Nanobody design against a Bacteroidota cytoplasmic protein

The target was a cytoplasmic protein from Bacteroidota, possibly a single domain of it. Its site combined helical surfaces, bearing both acidic and hydrophobic side chains, with a loop near the C-terminus. All structures and binding outcomes here were computed, not measured.

Target sequence: MEDAPMPDEKVFMDILTMKMPFGKYRDTPLKKLPVSYLEWFARKGFPKGYIGILLQALYEIRINGISLPGDNKY

Starting nanobody, the first lead: QVQLVETGGGLVQPGGSLKLSCAASGSILSRGVVGWYRQAPGKQRELVATMIGENRTMSEDSVKGRFTISRDNAKNTVYLQMNSLKPEDTAVYYCNALRFSGGLQVYWGQGTQVTVSS

Co-folded model of the target and the binder:
């Protein structure tokens, strides 16, 4: 199989390290996107492609109350 | 069916050590993200340590230098070594696993009590 499934750890590392490539929050780290922005995508549909996979995973992490490493609690 | 099981909790004196274990059936702990959380009475649950994939580990500031997450590949088990324990470390400790396979899958254990008291 030429196109193996994306490793679980790569998805999580990319959430921690990548920035939003477009829109209102362009260049904002994905992990800092407001939950309300992710909720908006959940209602209208996540973008196609890998960025949509990351945004959906991040949304699900947030609504399940999961902390990302280094999350600030101030 | 996958379940996470924490063991190793107990009563310990300040300055003491404990080693918590998180075991799962199958390979759930060998991939994805594994975390240790704790929740003290009247407080929110908080992350204390994370393992991403096989060997990337991080400890949160509140326990840095005292708590270390590790894994035994042969036993499909993740550990939390807790040293220099303080009364403020008293909490229920939970193992958590995240897997991404067609969507996010979230797994929690039932928790193990750690009590640090003189």
């Amino acid at each position: 199989m030429e196109d193996a499934p994306m490793p679980d750890e790569k998805v999580f590392m990319d959430i921690l390290t990548m920035k939003m490539p477009f829109g209102k929050y362009r260049d904002t780290p994905l992990k800092k996107l407001p939950v309300s922005y992710l909720e908006w995508f959940a209602r209208k549909g996540f973008p196609k492609g890998y960025i949509g996979i990351l945004l959906q995973a991040l949304y699900e992490i947030r609504i399940n109350g999961i902390s990302l490493p280094g999350d600030n609690k101030y | 069916q996958v379940q996470l099981v924490e063991t190793g909790g107990g009563l310990v004196q300040p300055g003491g050590s404990l080693k918590l274990s998180c075991a799962a059936s199958g390979s759930i702990l060998s991939r994805g993200v594994v975390g240790w959380y704790r929740q003290a009475p009247g407080k929110q649950r908080e992350l204390v340590a994370t393992m991403i994939g096989e060997n990337r580990t991080m400890s949160e500031d509140s326990v840095k230098g005292r708590f270390t997450i590790s894994r035994d590949n042969a036993k499909n088990t993740v550990y939390l070594q807790m040293n220099s324990l303080k009364p403020e470390d008293t909490a229920v400790y939970y193992c958590n696993a995240l897997r991404f396979s067609g969507g996010l899958q979230v797994y929690w254990g039932q928790g193990t009590q750690v009590t640090v008291s003189s």

Numbering runs sequentially along each chain, without an antibody scheme. Every mutation was made in the binder.

1. Against the current lead, Ile52 to Leu with Arg99 to Phe likely lost on predicted binding. In CDR2, Leu52 kept target Met13 but traded Glu9 for Phe12. In CDR3, Phe99 only grazed target Asp8, with which the arginine had formed a salt bridge. Losing that charge pair was a plausible cost, though neither mutation was tested alone.

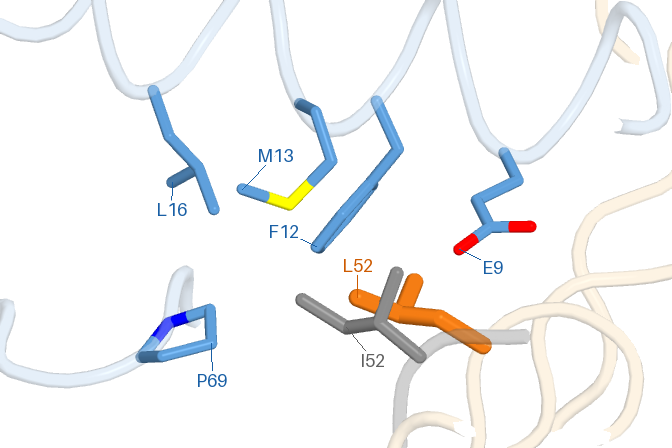
Ile52 to Leu near target Glu9, Phe12 and Met13, with the old side chain gray, the new one orange and target residues blue. Dashes in these pictures mark polar contacts in a single prediction; the text follows the consensus of the predictions, so the two can differ.

2. The Gly53 to Ser and Met58 to Ile changes, both in CDR2, were about neutral for predicted binding. Ser53 hydrogen-bonded to target Glu9, which glycine had scarcely reached, and Ile58 lay against target Pro69 as methionine had. Contacts with the target loop were reshuffled, and the lead stayed unchanged.

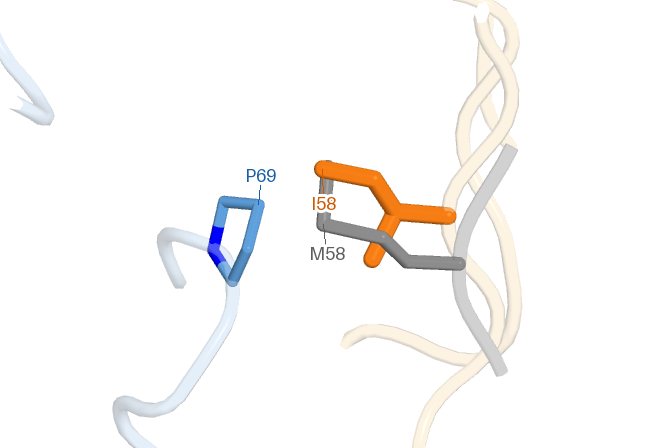
Met58 to Ile beside target Pro69.

3. Introducing Gly53 to Ser with Glu54 to Ala increased predicted affinity, and both were carried forward. The pose shifted, and Ala54 met target Glu9 where the glutamate had made no steady contact. Ser53 had no stable partner here. Removing a negative charge near an acidic helix may have helped.

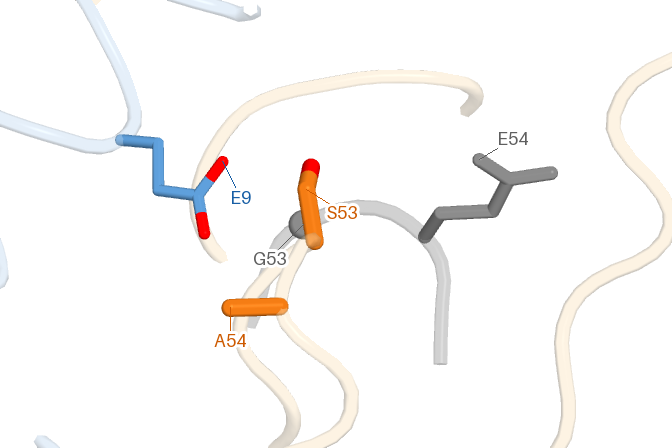
Glu54 to Ala and Gly53 to Ser near target Glu9, with the old binder laid onto the new pose.

4. Ala54 to Pro with Met58 to Ile weakened modelled binding. As the pose moved, Pro54 lost alanine's contact with target Glu9, while Ile58 kept target Pro69 but not Gly70. Since Ile58 had been part of a neutral pair earlier, suspicion fell somewhat more on the proline.

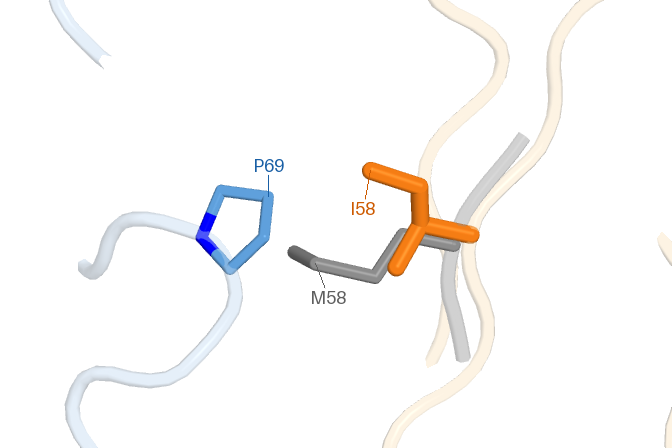
Met58 to Ile beside target Pro69, with the old binder laid onto the new pose.

5. Once Met58 to Val and Phe100 to Leu were introduced, the design became a much weaker binder in the prediction. The pose shifted, and Val58 lost target Gly70. In CDR3, Leu100 held its backbone hydrogen bond to target Asp8 and still met Val11 and Phe12, but no longer reached Ile53 or Ala57. That hydrophobic patch may have needed the larger ring.

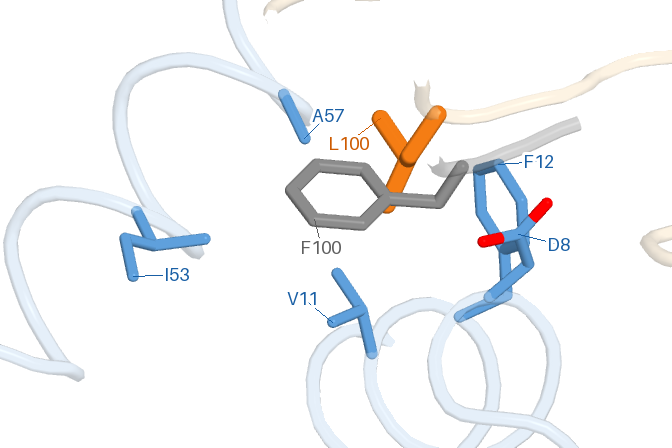
Phe100 to Leu among target Asp8, Val11, Phe12, Ile53 and Ala57.

6. Compared with the current lead, Leu104 to Glu with Val106 to Asn likely lost heavily on predicted binding. These CDR3 residues had covered target Phe12, Glu60 and Ile61, and Asn64 and Ile66, respectively. The mutant could not be placed confidently, so its contacts were unknown. A carboxylate would be expected to suit neither the hydrophobic surface nor target Glu60.

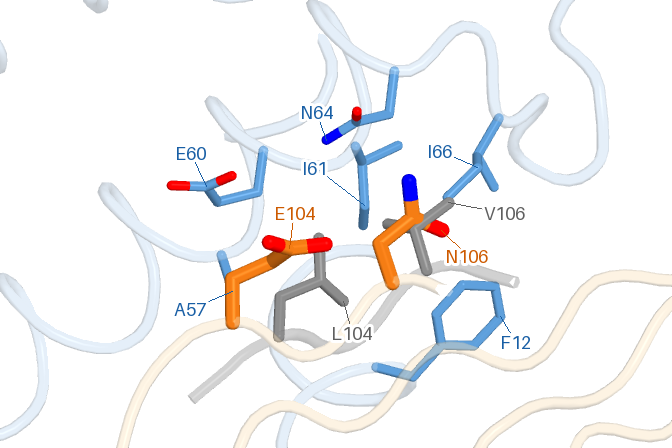
Leu104 to Glu and Val106 to Asn near target Phe12, Glu60, Ile61, Asn64 and Ile66.

7. The Arg31 to Met and Val106 to Ala changes helped predicted binding, and this design became the current lead. In CDR1, arginine had only brushed target Pro5 and Asp8, and methionine made no steady contact. Ala106 gave up target Asn64 and just skimmed Ile66. Neither explained the gain directly, but the pose shifted, bringing binder Val33 against target Asp8 and binder Leu47 against target Pro69.

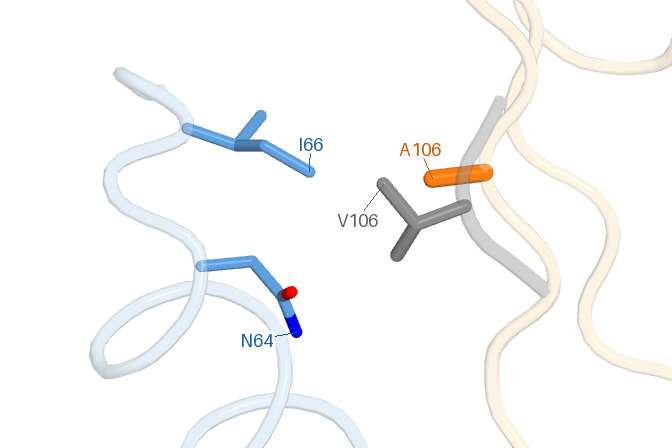
Val106 to Ala near target Asn64 and Ile66.

8. Introducing Ser53 to Gly alone greatly decreased predicted affinity. Serine had by now settled against target Glu9, which glycine hardly touched, and binder Val33 and Thr50 lost target Asp8 and Phe12, respectively. This reversion showed that the serine mattered in this lead, perhaps by steadying CDR2 as well as through its own contact.

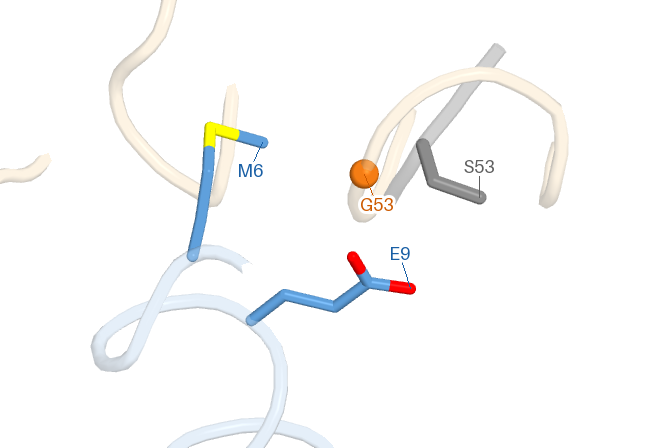
Ser53 to Gly near target Met6 and Glu9.

9. Leu98 to Tyr with Ser101 to Gly, both in CDR3, sharply weakened modelled binding. Tyr98 met target Phe12 and Ile66 just as leucine had, and position 101 remained at the fringe of target Asp8. Binder Phe100 lost target Phe12, possibly through crowding, but new hydrogen bonds appeared elsewhere, so the contacts explained little of the drop.

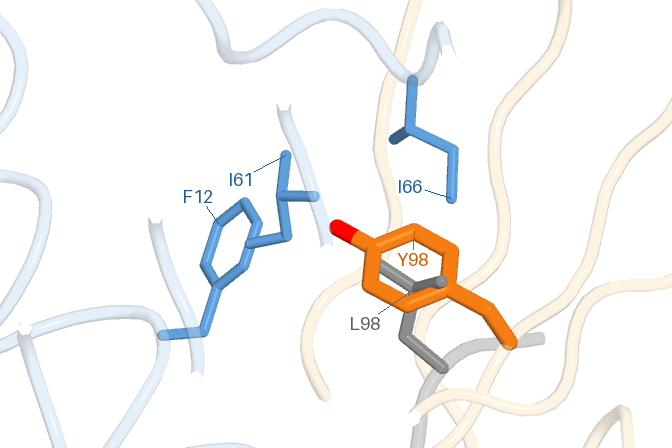
Leu98 to Tyr among target Phe12, Ile61 and Ile66.

10. With Arg56 to Trp and Asn96 to Ser, the design became a far weaker predicted binder. Arg56 in CDR2 had formed a salt bridge with target Glu9 and rested on Met13. In a different pose, Trp56 lay instead against target Val11, Phe12, Gln56, Ala57 and Glu60, while Ser96 lost a marginal contact with target Ile66. The arginine may have helped fix the original orientation.

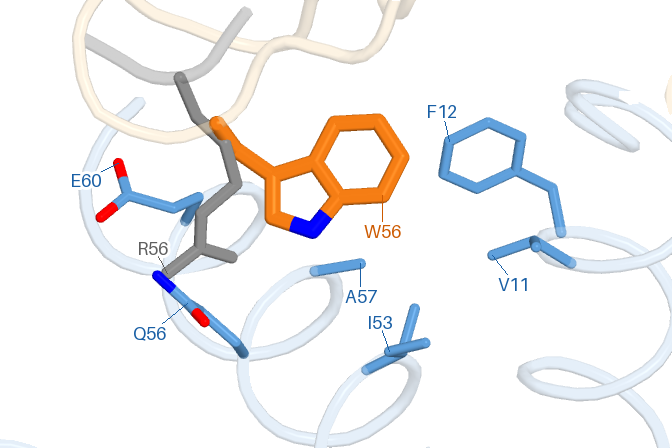
Arg56 to Trp near target Val11, Phe12, Gln56, Ala57 and Glu60, with the old binder laid onto the new pose.

11. Against the current lead, Ile52 to Pro likely won on predicted binding, and it was carried forward. Proline kept target Glu9 and Phe12 while releasing Met13. Binder Ser53 gained a hydrogen bond to target Glu9, and framework Glu46 gained one to target Asn72. The compact, rigid ring may have held CDR2 in a shape that fitted the helix.

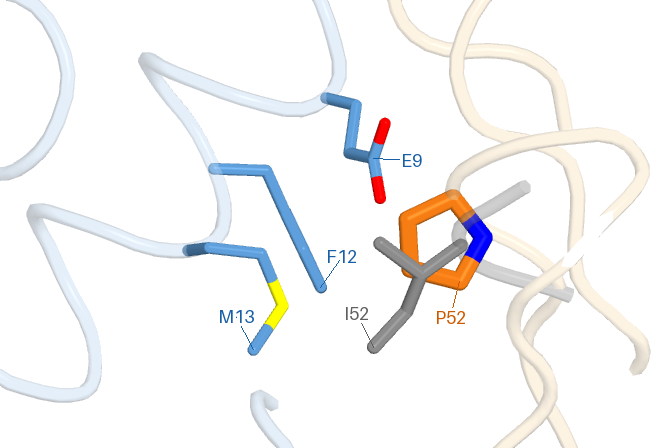
Ile52 to Pro beside target Glu9, Phe12 and Met13.

12. The Val33 to Met and Thr50 to Tyr changes hurt predicted binding badly. In CDR1, Met33 kept target Phe12 but lost Asp8, and in CDR2, Tyr50 met target Pro69 in place of Phe12. The pose shifted and binder Pro52 lost both its partners, suggesting little room for bulk around target Phe12.

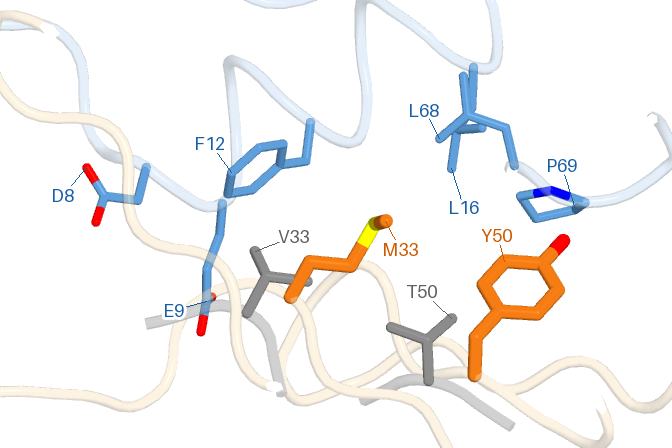
Val33 to Met and Thr50 to Tyr near target Asp8, Phe12 and Pro69.

13. Introducing Pro52 to Glu with Ser101 to Leu greatly decreased predicted affinity. Glu52 contacted target Phe12 and Met13 but left Glu9, which also lost its hydrogen bond from binder Ser53 and salt bridge from binder Arg56. Leu101, like serine, hardly reached target Asp8. Charge repulsion near target Glu9 could have contributed.

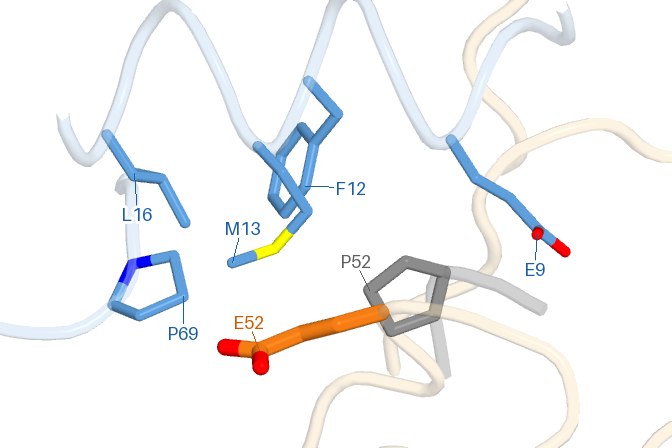
Pro52 to Glu beside target Glu9, Phe12 and Met13.

14. Thr50 to Tyr with Pro52 to Lys greatly weakened modelled binding. Tyr50 kept target Phe12 and added Pro69, but Lys52 contacted only target Met13, and the same hydrogen bond and salt bridge to target Glu9 disappeared. With either charge at position 52 accompanying that loss, shape seemed more important than sign, although both came with a second mutation.

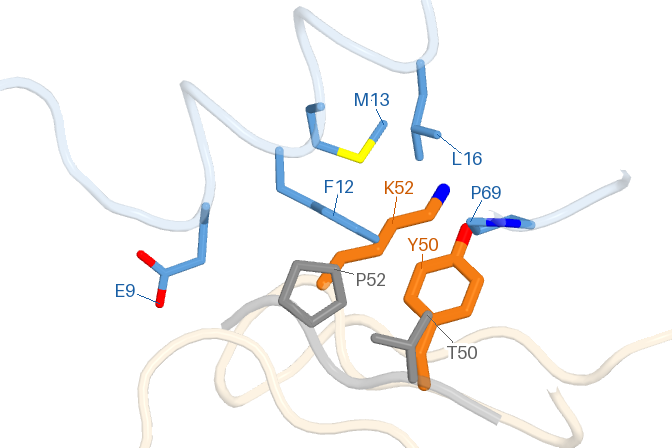
Pro52 to Lys and Thr50 to Tyr near target Glu9, Phe12, Met13 and Pro69.

15. Once Ser53 to Leu and Arg56 to Phe were introduced, the design became a weaker predicted binder. Leu53 still touched target Glu9 and Phe56 still touched target Met13, but the hydrogen bond and salt bridge were gone. Hydrophobic contact appeared a poor substitute for polar partners at this carboxylate.

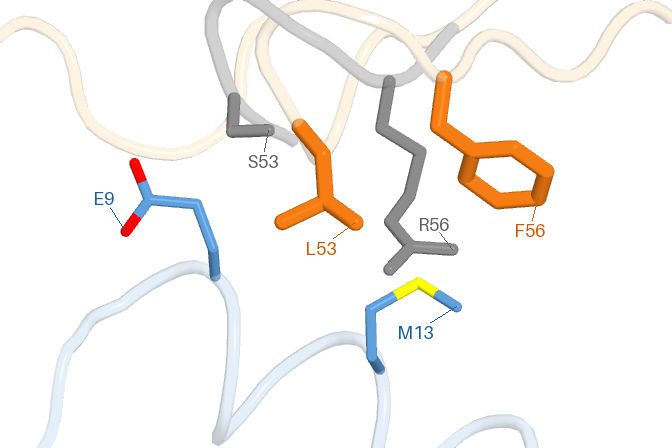
Ser53 to Leu and Arg56 to Phe near target Glu9 and Met13.

16. Set against the current lead, Val33 to Leu likely lost by a wide margin on predicted binding. Leucine kept target Phe12 but lost Asp8, as methionine had, and framework Tyr37 stopped packing against target Ser67. This single mutation suggested that valine's short, branched shape mattered beyond its hydrophobicity.

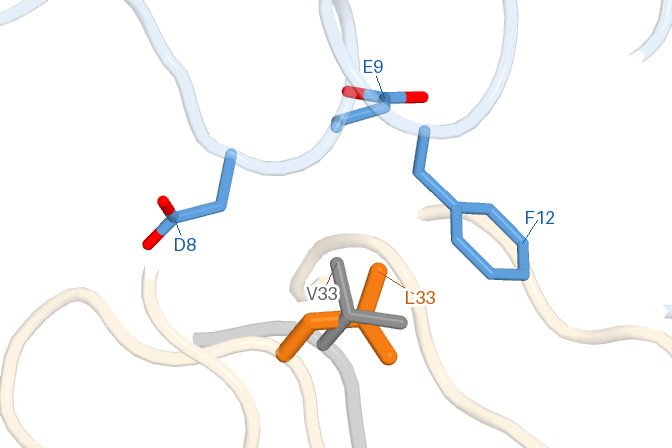
Val33 to Leu near target Asp8, Glu9 and Phe12.

The best design came from step 11 and carried Met31, Pro52, Ser53, Ala54 and Ala106. It was predicted to bind far better than the start, with a confidently modelled interface.

Final sequence: QVQLVETGGGLVQPGGSLKLSCAASGSILSMGVVGWYRQAPGKQRELVATMPSANRTMSEDSVKGRFTISRDNAKNTVYLQMNSLKPEDTAVYYCNALRFSGGLQAYWGQGTQVTVSS

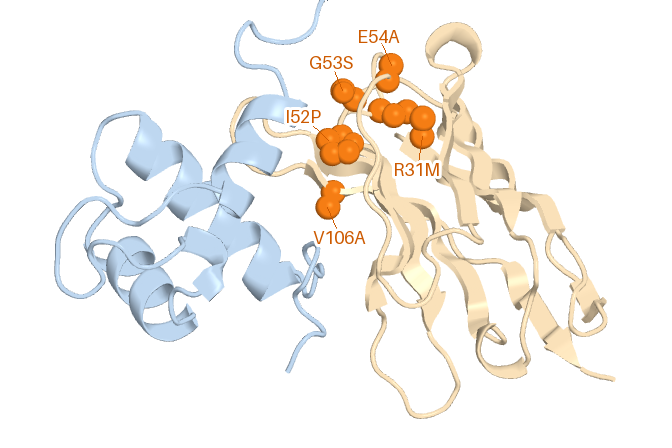
The whole final complex, with the target pale blue, the binder pale orange and side chains that differ from the start as orange spheres.

Overall, the predictions favored a close fit around target Phe12, with compact binder residues at Val33, Thr50 and Pro52 and hydrophobic CDR3 residues at Leu98, Phe100 and Leu104 covering the surface out to target Ala57, Ile61 and Ile66. They favored polar partners for the acidic helix: binder Arg99 for target Asp8, and binder Ser53 and Arg56 for target Glu9. Binder Met58 and framework Tyr37, Glu46, Leu47, Glu60 and Trp108 held the target loop, though these framework positions were never varied.

The predictions disfavored longer side chains at binder position 33, and glycine at 53 in the later lead. On the less certain evidence of paired mutations, they also disfavored bulk at 50 or 98, charge at 52 or 104, a smaller residue at 100, and aromatic replacements for Arg56 or Arg99.